# Nanobody design against an NlpE N-terminal domain-containing protein from Bacteroidota

Target sequence: MKSFSKIQFFIMAIAAILFNACNNGNQPSLDGTYINHAEGEFSIADDTLEVEHVQQRHYLIHRKTGFRIKNEAGKPGKLQQESEEWKAEYDIGSMSMTENKKARVISFDPDKGVLMLENSKYQRIN

Starting nanobody, numbered sequentially along the chain: QVQLQESGGGLVQAGDSLRLSCAASGRTFSDYSMGWFRQAPGKEREFVAGIKWDGDSTHYADFVKGRFTISRDNVKNTVYLQMNSLKPEDTAVYYCAAFKSPQVFLAGGAKMYWGQGTQVTVSS

Predicted complex (target, then binder):
């Protein structure tokens, strides 16, 4: 009969092996285009985060937002655009980045191709 | 937390200009994107103009058609709406709003802080 201690020791060894493999260049790429579509009371918007690795733990994030403002009848108007460029630093332990403009935290789930920013979910499309 | 107070409303004639001001309390004004909204009697509140937290981007509702200009002064913690060529259909209570997300338009649940409103009445 397996003891509980042997099971815990085996689980910890597996986690250590997986962690080392990620640290040795097997970690998933975060690069890609992540999109969020949202509709609110005043607008409809598609937000794009283009995540680009530069070196080590340093990334560039290009944010491009396309949106249409609703009129008083709720009808969307012309397409308007807004953009930002962020420098960000990735922390592998928390699987998150902190960007340089507002210290916003960007959390990643690389296995699902998902990024979270300010409670909004962005899906990788490439 | 931010508190907002509008001023500059009043009664004017069609074709006149008005400048609305929105004073914000707090040292965090530069963290907020700002917007002007309006609500006419019996109608839903609608977006008028918005300005990004750093002032680099401005956006307008289609009905503005170049007549209004939004601006901000991060030293004075104030956002302005210059309204030119006013029409009777511009009659409404005008509200200032602040939102931390630079794209307030992306999330229906984004926190917005509202002023009390200032009445603008445009007679023909």
């Amino acid at each position: 009969m397996k003891s509980f201690s042997k099971i815990q020791f085996f689980i910890m060894a597996i986690a250590a092996i997986l962690f080392n493999a990620c640290n040795n260049g097997n970690q998933p790429s975060l690069d890609g285009t992540y999109i969020n579509h949202a509709e609110g009371e005043f607008s409809i918007a598609d937000d794009t985060l283009e995540v680009e690795h530069v070196q080590q733990r340093h990334y560039l994030i290009h944010r491009k937002t396309g949106f249409r403002i609703k009129n008083e009848a709720g009808k969307p108007g012309k397409l308007q655009q807004e953009s930002e460029e962020w420098k960000a630093e990735y922390d592998i332990g928390s699987m998150s980045m902190t960007e340089n403009k507002k210290a916003r935290v960007i959390s990643f789930d690389p296995d699902k191709g998902v990024l979270m920013l300010e409670n909004s979910k962005y899906q990788r499309i490439n | 937390q931010v508190q907002l107070q509008e001023s500059g409303g009043g009664l004017v004639q069609a074709g006149d200009s008005l400048r609305l001001s929105c004073a914000a309390s707090g040292r965090t004004f530069s963290d907020y994107s700002m917007g002007w909204f309006r609500q006419a009697p019996g109608k839903e509140r609608e977006f008028v103009a918005g300005i990004k937290w750093d002032g680099d981007s401005t956006h307008y509702a289609d009905f503005v058609k170049g007549r209004f200009t939004i601006s901000r002064d991060n030293v004075k913690n104030t956002v302005y709406l210059q309204m030119n060529s006013l029409k009777p259909e511009d009659t409404a209570v005008y509200y200032c709003a602040a939102f931390k997300s630079p794209q307030v338009f992306l999330a229906g649940g984004a926190k917005m802080y509202w002023g009390q409103g200032t009445q603008v009445t445009v007679s023909s």

All structures and binding outcomes here are computational predictions, and none was measured.

## CDR3 and the surface around target R63

Trial 1 made S101D+F105Q in the starting nanobody, the initial template. Binder S101 grazed target E118, while F105 lay against target S43 and F67, hydrogen bonding to S43 through its backbone. The pair was predicted to be neutral and was not kept. D101 formed a salt bridge with target R63 and Q105 had no stable contact, so a gain may have offset a loss.

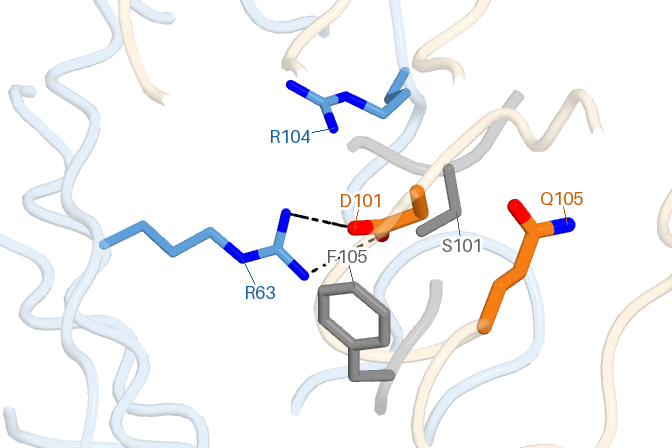
S101D+F105Q near target R63 and R104, old binder overlaid on the new pose, with old side chains gray, new ones orange and target residues blue. Only one of the repeated predictions is pictured each time, with dashes for its possible hydrogen bonds; some don't hold up in repeat predictions, and the text doesn't count them.

Trial 2, S101R+P102D, replaced residues that only brushed target E118 and R63, respectively. Predicted affinity stayed about level, and the template was retained. R101 found no lasting partner. D102 lay against target R104 and E118, where attraction to one and repulsion from the other may have cancelled.

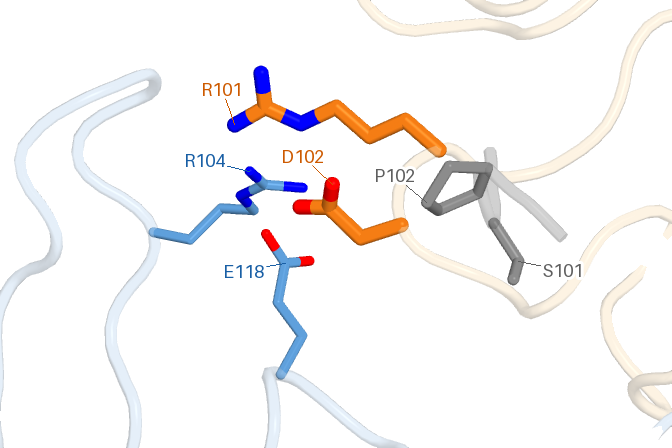
S101R+P102D near target R104 and E118, with the old binder overlaid on the new pose.

## CDR1, CDR2 and neighboring CDR3 positions

In trial 3, D31E+W53Q changed two neighbors of target K102. Binder D31 had a salt bridge to it, and W53 rested on it while hydrogen bonding to target E84. Predicted affinity decreased, and the pair was dropped. No reliable pose emerged, though losing the broad indole surface against the lysine is one possible cause.

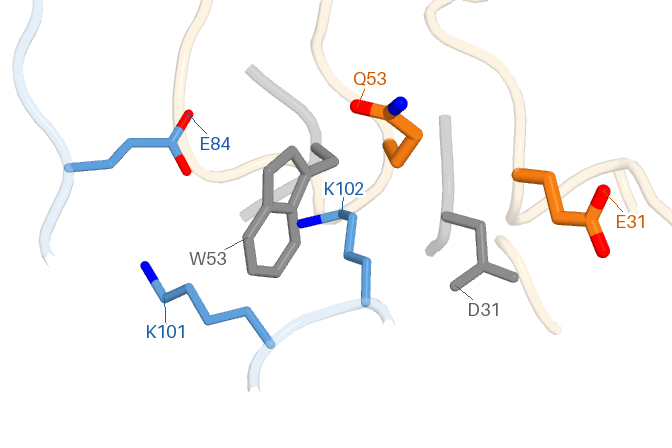
D31E+W53Q with target E84, K101 and K102.

Trial 4 tested S57Y+L106P. Binder S57 sat against target E82, and L106 had no persistent contact. The combination was predicted to be deleterious and was discarded. The pose was too uncertain to tell whether tyrosine's bulk or proline's backbone constraint was responsible.

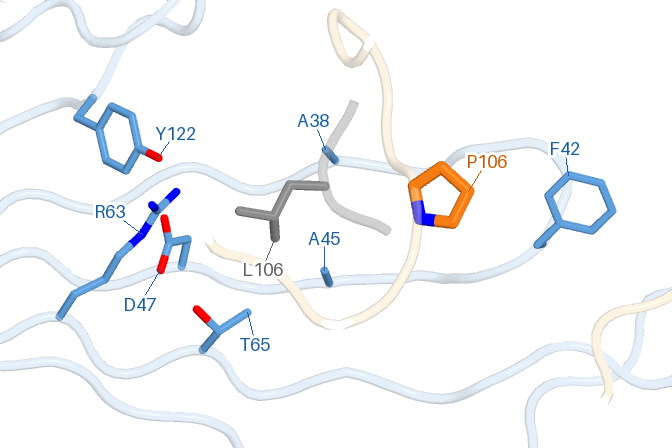
L106P overlaid on the template's pose, near target F42, A45, R63 and T65.

Trial 5 introduced S30W+H59Y. The backbone of binder S30 hydrogen bonded to target K102, while H59 contacted target F67 and hydrogen bonded to Q80 and E82. Predicted affinity fell, so the template stood. Both replacements were larger and might have crowded the interface, but no dependable pose was available to show it.

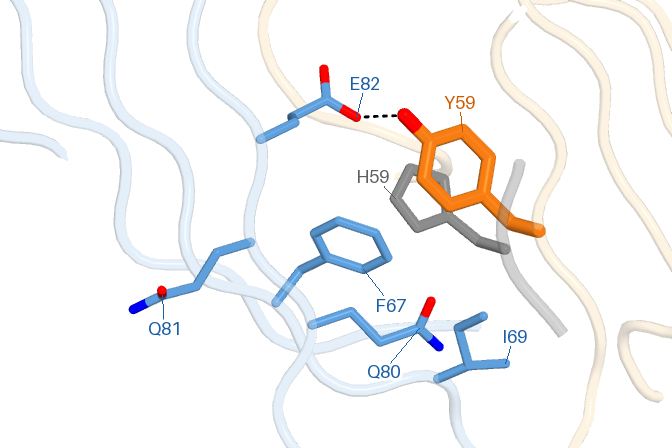
H59Y with target F67, I69, Q80, Q81 and E82.

## The first half of CDR3

Trial 6, S101G+P102A, trimmed the residues that lightly touched target E118 and R63. It was predicted to be neutral and was not adopted. The A102 backbone hydrogen bonded to both of those target residues, but binder F105 lost its bond to target S43, perhaps an even trade.

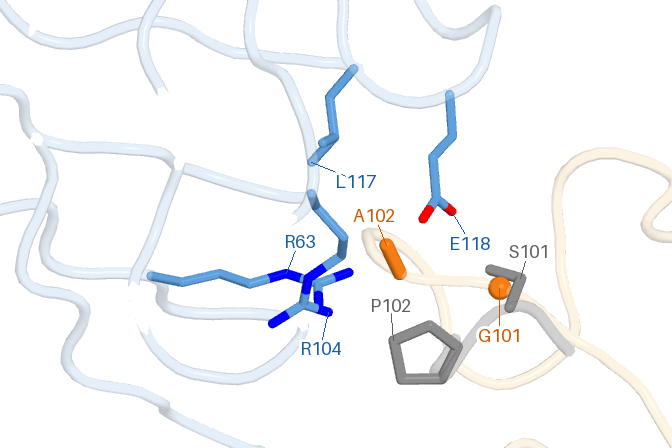
S101G+P102A near target R63, R104, L117 and E118, with the old binder overlaid on the new pose.

Trial 7 combined K100P+P102D. Binder K100 had no regular partner, and P102 skimmed target R63. Predicted affinity increased, and this variant became the template. P100 made no steady contact either, but the D102 backbone hydrogen bonded to target R63. Replacing proline frees a backbone NH, and moving the proline may have reshaped the loop favorably. P102D had been neutral alongside S101R, so its value may depend on its neighbors.

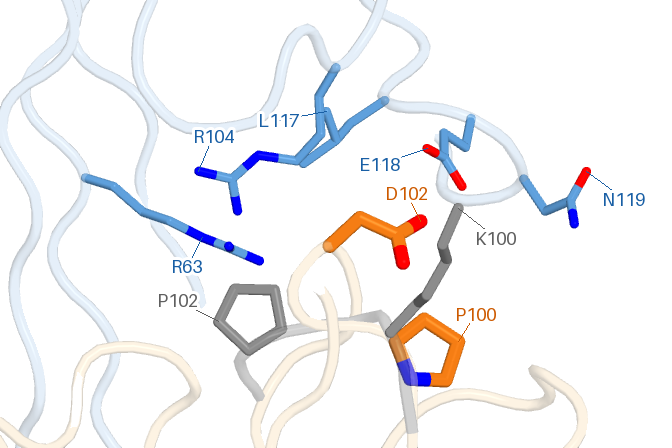
K100P+P102D near target R63, R104 and E118, with the old binder overlaid on the new pose.

## CDR2 and the strand from target Q80 to E84

Trial 8 made D31E+K52L. Binder D31 held target K102 by a salt bridge and a backbone hydrogen bond. K52 formed a salt bridge with target E84 and bonded to the S83 backbone. Predicted affinity decreased sharply, and the pair was rejected. Neither new residue kept a stable contact. Leucine cannot pair with a carboxylate, a likely cost, although D31E may have contributed.

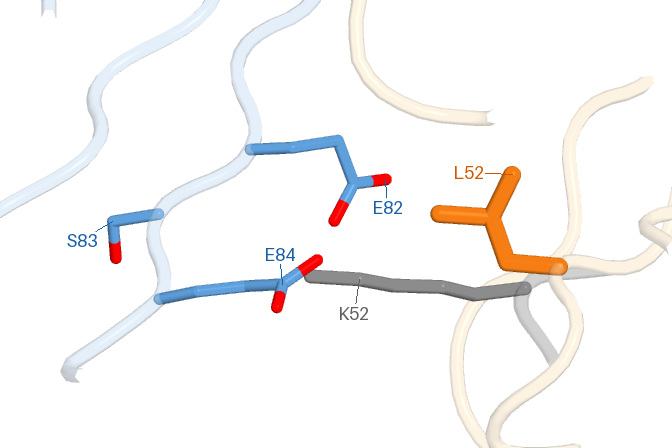
K52L with target E82, S83 and E84.

Trial 9 tested H59F+L106F. Binder H59 hydrogen bonded to target Q80 and E82, and L106 now leaned on target F42. The prediction was essentially unchanged, as was the template. F59 still lay against target F67 and E82 without the hydrogen bonds, while F106 just reached target S43. Ring packing may have been enough at position 59.

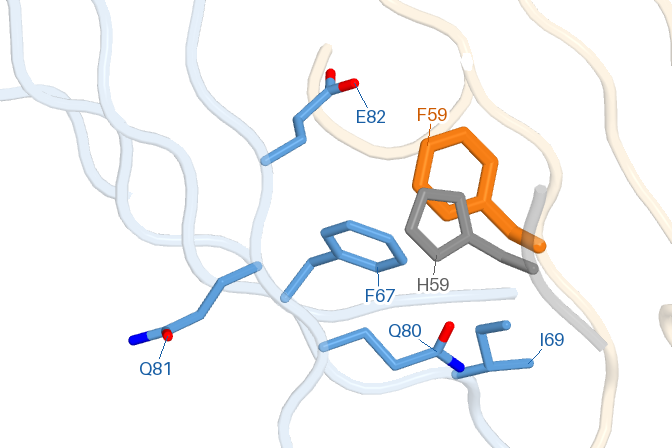
H59F with target F67, I69, Q80, Q81 and E82.

Trial 10, K52W+A107L, replaced the lysine paired with target E84 and an alanine that sat against target A38 and made a backbone bond to S43. It was predicted to be strongly deleterious and was set aside. No trustworthy pose was found. Losing the positive charge again, or forcing leucine into alanine's space, could each account for this.

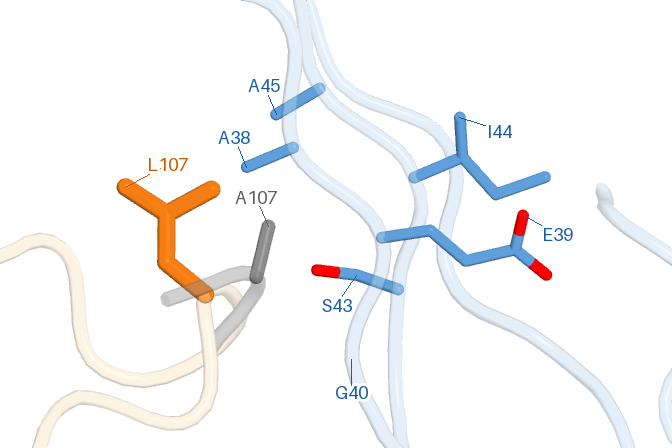
A107L overlaid on the template's pose, near target A38, G40, S43 and A45.

## CDR2 and CDR3 together

In trial 11, D56S+V104P changed an aspartate with no consistent contact and a valine resting on target A45 and D47. The pair was predicted to be beneficial and was carried forward. P104 kept the valine's partners, S56 remained free, and binder S57 gained a hydrogen bond to target E82. Proline may have stiffened CDR3, or removing a negative charge may have eased CDR2's approach to the acidic strand.

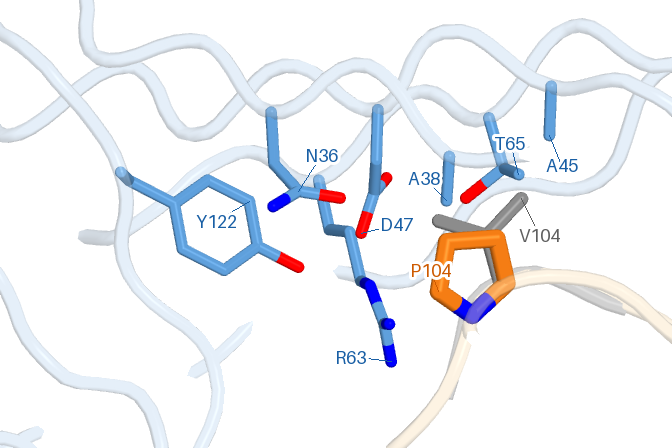
V104P with target A38, A45, D47, R63 and T65.

Trial 12 introduced K52R+S57T+F99S. Binder K52 contacted target E82, S83 and E84, S57 hydrogen bonded to E82, and F99 had no stable partner. Predicted affinity rose, making this the new template.

The pose shifted. R52 kept the salt bridge to target E84, T57 added packing to the E82 hydrogen bond, and S99 made no steady contact. Binder D102 gained a salt bridge to target R63, while D31 traded its salt bridge with target K102 for a backbone bond. Better charge pairing around the loops may explain the gain, but no mutation was isolated.

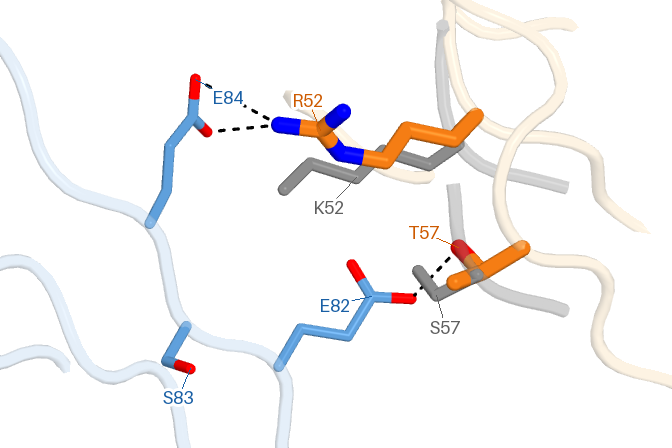
K52R+S57T with target E82, S83 and E84.

## CDR3 around target F67 and K102

Trial 13 made L106G+G109S. In this template, binder L106 lay on target T65 and F67, and G109 brushed target N119 and S120. A large decrease in affinity was predicted, and the pair was not kept. The pose moved, G106 made only glancing contacts, and S109 had no stable ones. Lost hydrophobic packing is a plausible cause, though the loop may also have needed glycine's flexibility at 109.

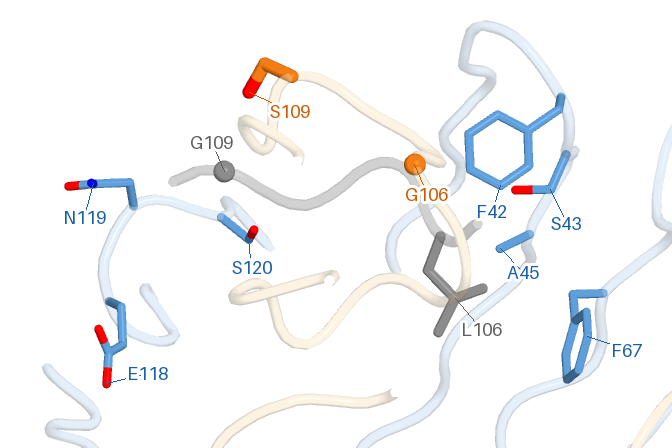
L106G+G109S with target F42, S43, F67, N119 and S120.

Trial 14, D31W+P100K, altered two residues whose backbones hydrogen bonded to target K102. It was predicted to be neutral, leaving the template in place. Both bonds survived, probably because main-chain contacts depend little on the side chain. By this stage, neither D31 nor P100 appeared essential.

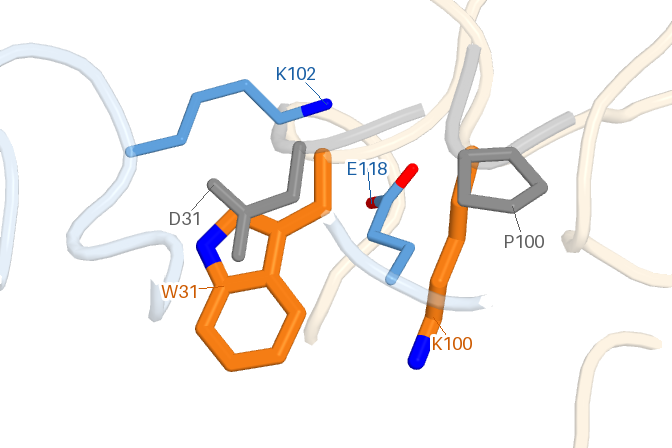
D31W+P100K with target K102 and E118.

Trial 15 tested D31N+F105R+L106M. Binder D31 had its backbone bond to target K102. F105 covered target F67 and I69 and bonded to S43, and L106 contacted target T65 and F67. Predicted affinity dropped steeply, with no credible pose, and the set was discarded. Since position 31 had accepted tryptophan, placing a charged arginine on the hydrophobic patch seems a likelier cause.

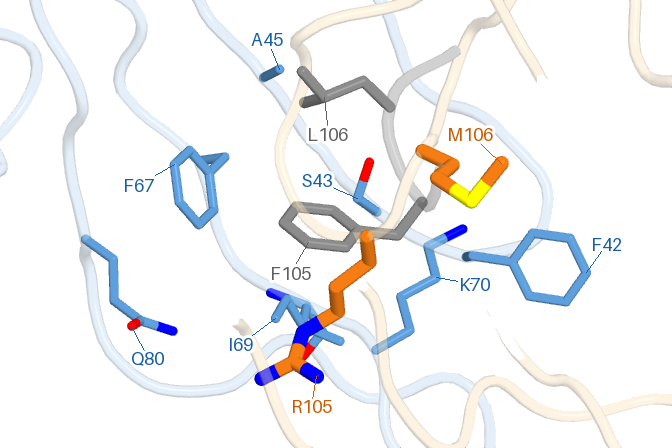
F105R+L106M overlaid on the template's pose, near target F42, S43, F67 and I69.

Trial 16 combined Q103S+F105G+M112G. Binder Q103 hydrogen bonded to target E82, F105 covered target F67 and I69, and M112 had no lasting contact. The set was predicted to be highly deleterious and was rejected. S103 kept its bond and G112 grazed target F42, but G105 scarcely reached the patch. The pose shifted, and binder T57 and H59 lost their bonds to target E82. Losing the phenyl ring probably mattered, although F105Q had been tolerated alongside S101D in the starting design.

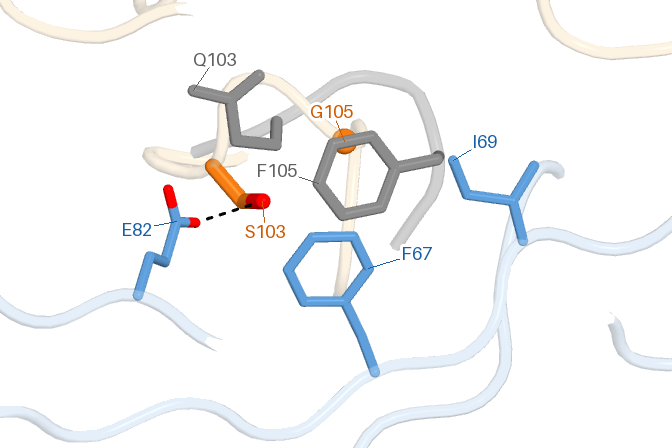
Q103S+F105G near target F67, I69 and E82, with the old binder overlaid on the new pose.

## What the target wants from a binder

The best design came from trial 12 and carried K52R+D56S+S57T+F99S+K100P+P102D+V104P. Its predicted affinity was far higher than at the start, and its interface was modelled with confidence.

Final sequence: QVQLQESGGGLVQAGDSLRLSCAASGRTFSDYSMGWFRQAPGKEREFVAGIRWDGSTTHYADFVKGRFTISRDNVKNTVYLQMNSLKPEDTAVYYCAASPSDQPFLAGGAKMYWGQGTQVTVSS

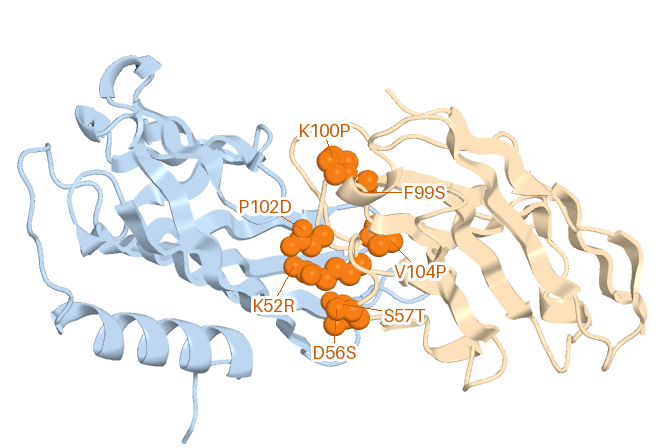
The final complex, with the target pale blue, the binder pale orange and side chains that differ from the start as orange spheres.

The predictions favored complementing the target's acidic strand. That meant lysine or arginine at binder position 52 for target E84, and a small hydroxyl-bearing residue at 57 for target E82, which binder Q103 also bonded. Position 59 suited a ring against target F67, either histidine or phenylalanine.

In CDR3, they favored aspartate at 102, ultimately paired with target R63 and R104, and proline at 104, although each arrived with other mutations. The patch of target T65, F67 and I69 suited large hydrophobic residues at binder 105 and 106. Binder W53 lay on target K101 and K102, while positions 31 and 100 held K102 through their backbones and allowed some side-chain variation. The framework, left unmutated, contributed F47 against target I69, and F37, R45 and W114 against target F42.

The predictions argued against hydrophobic replacements at 52, glycine or arginine at 105, glycine or proline at 106, and added bulk at 57 or 107. Each of these was tested only in combination, so the individual penalties remain inferences.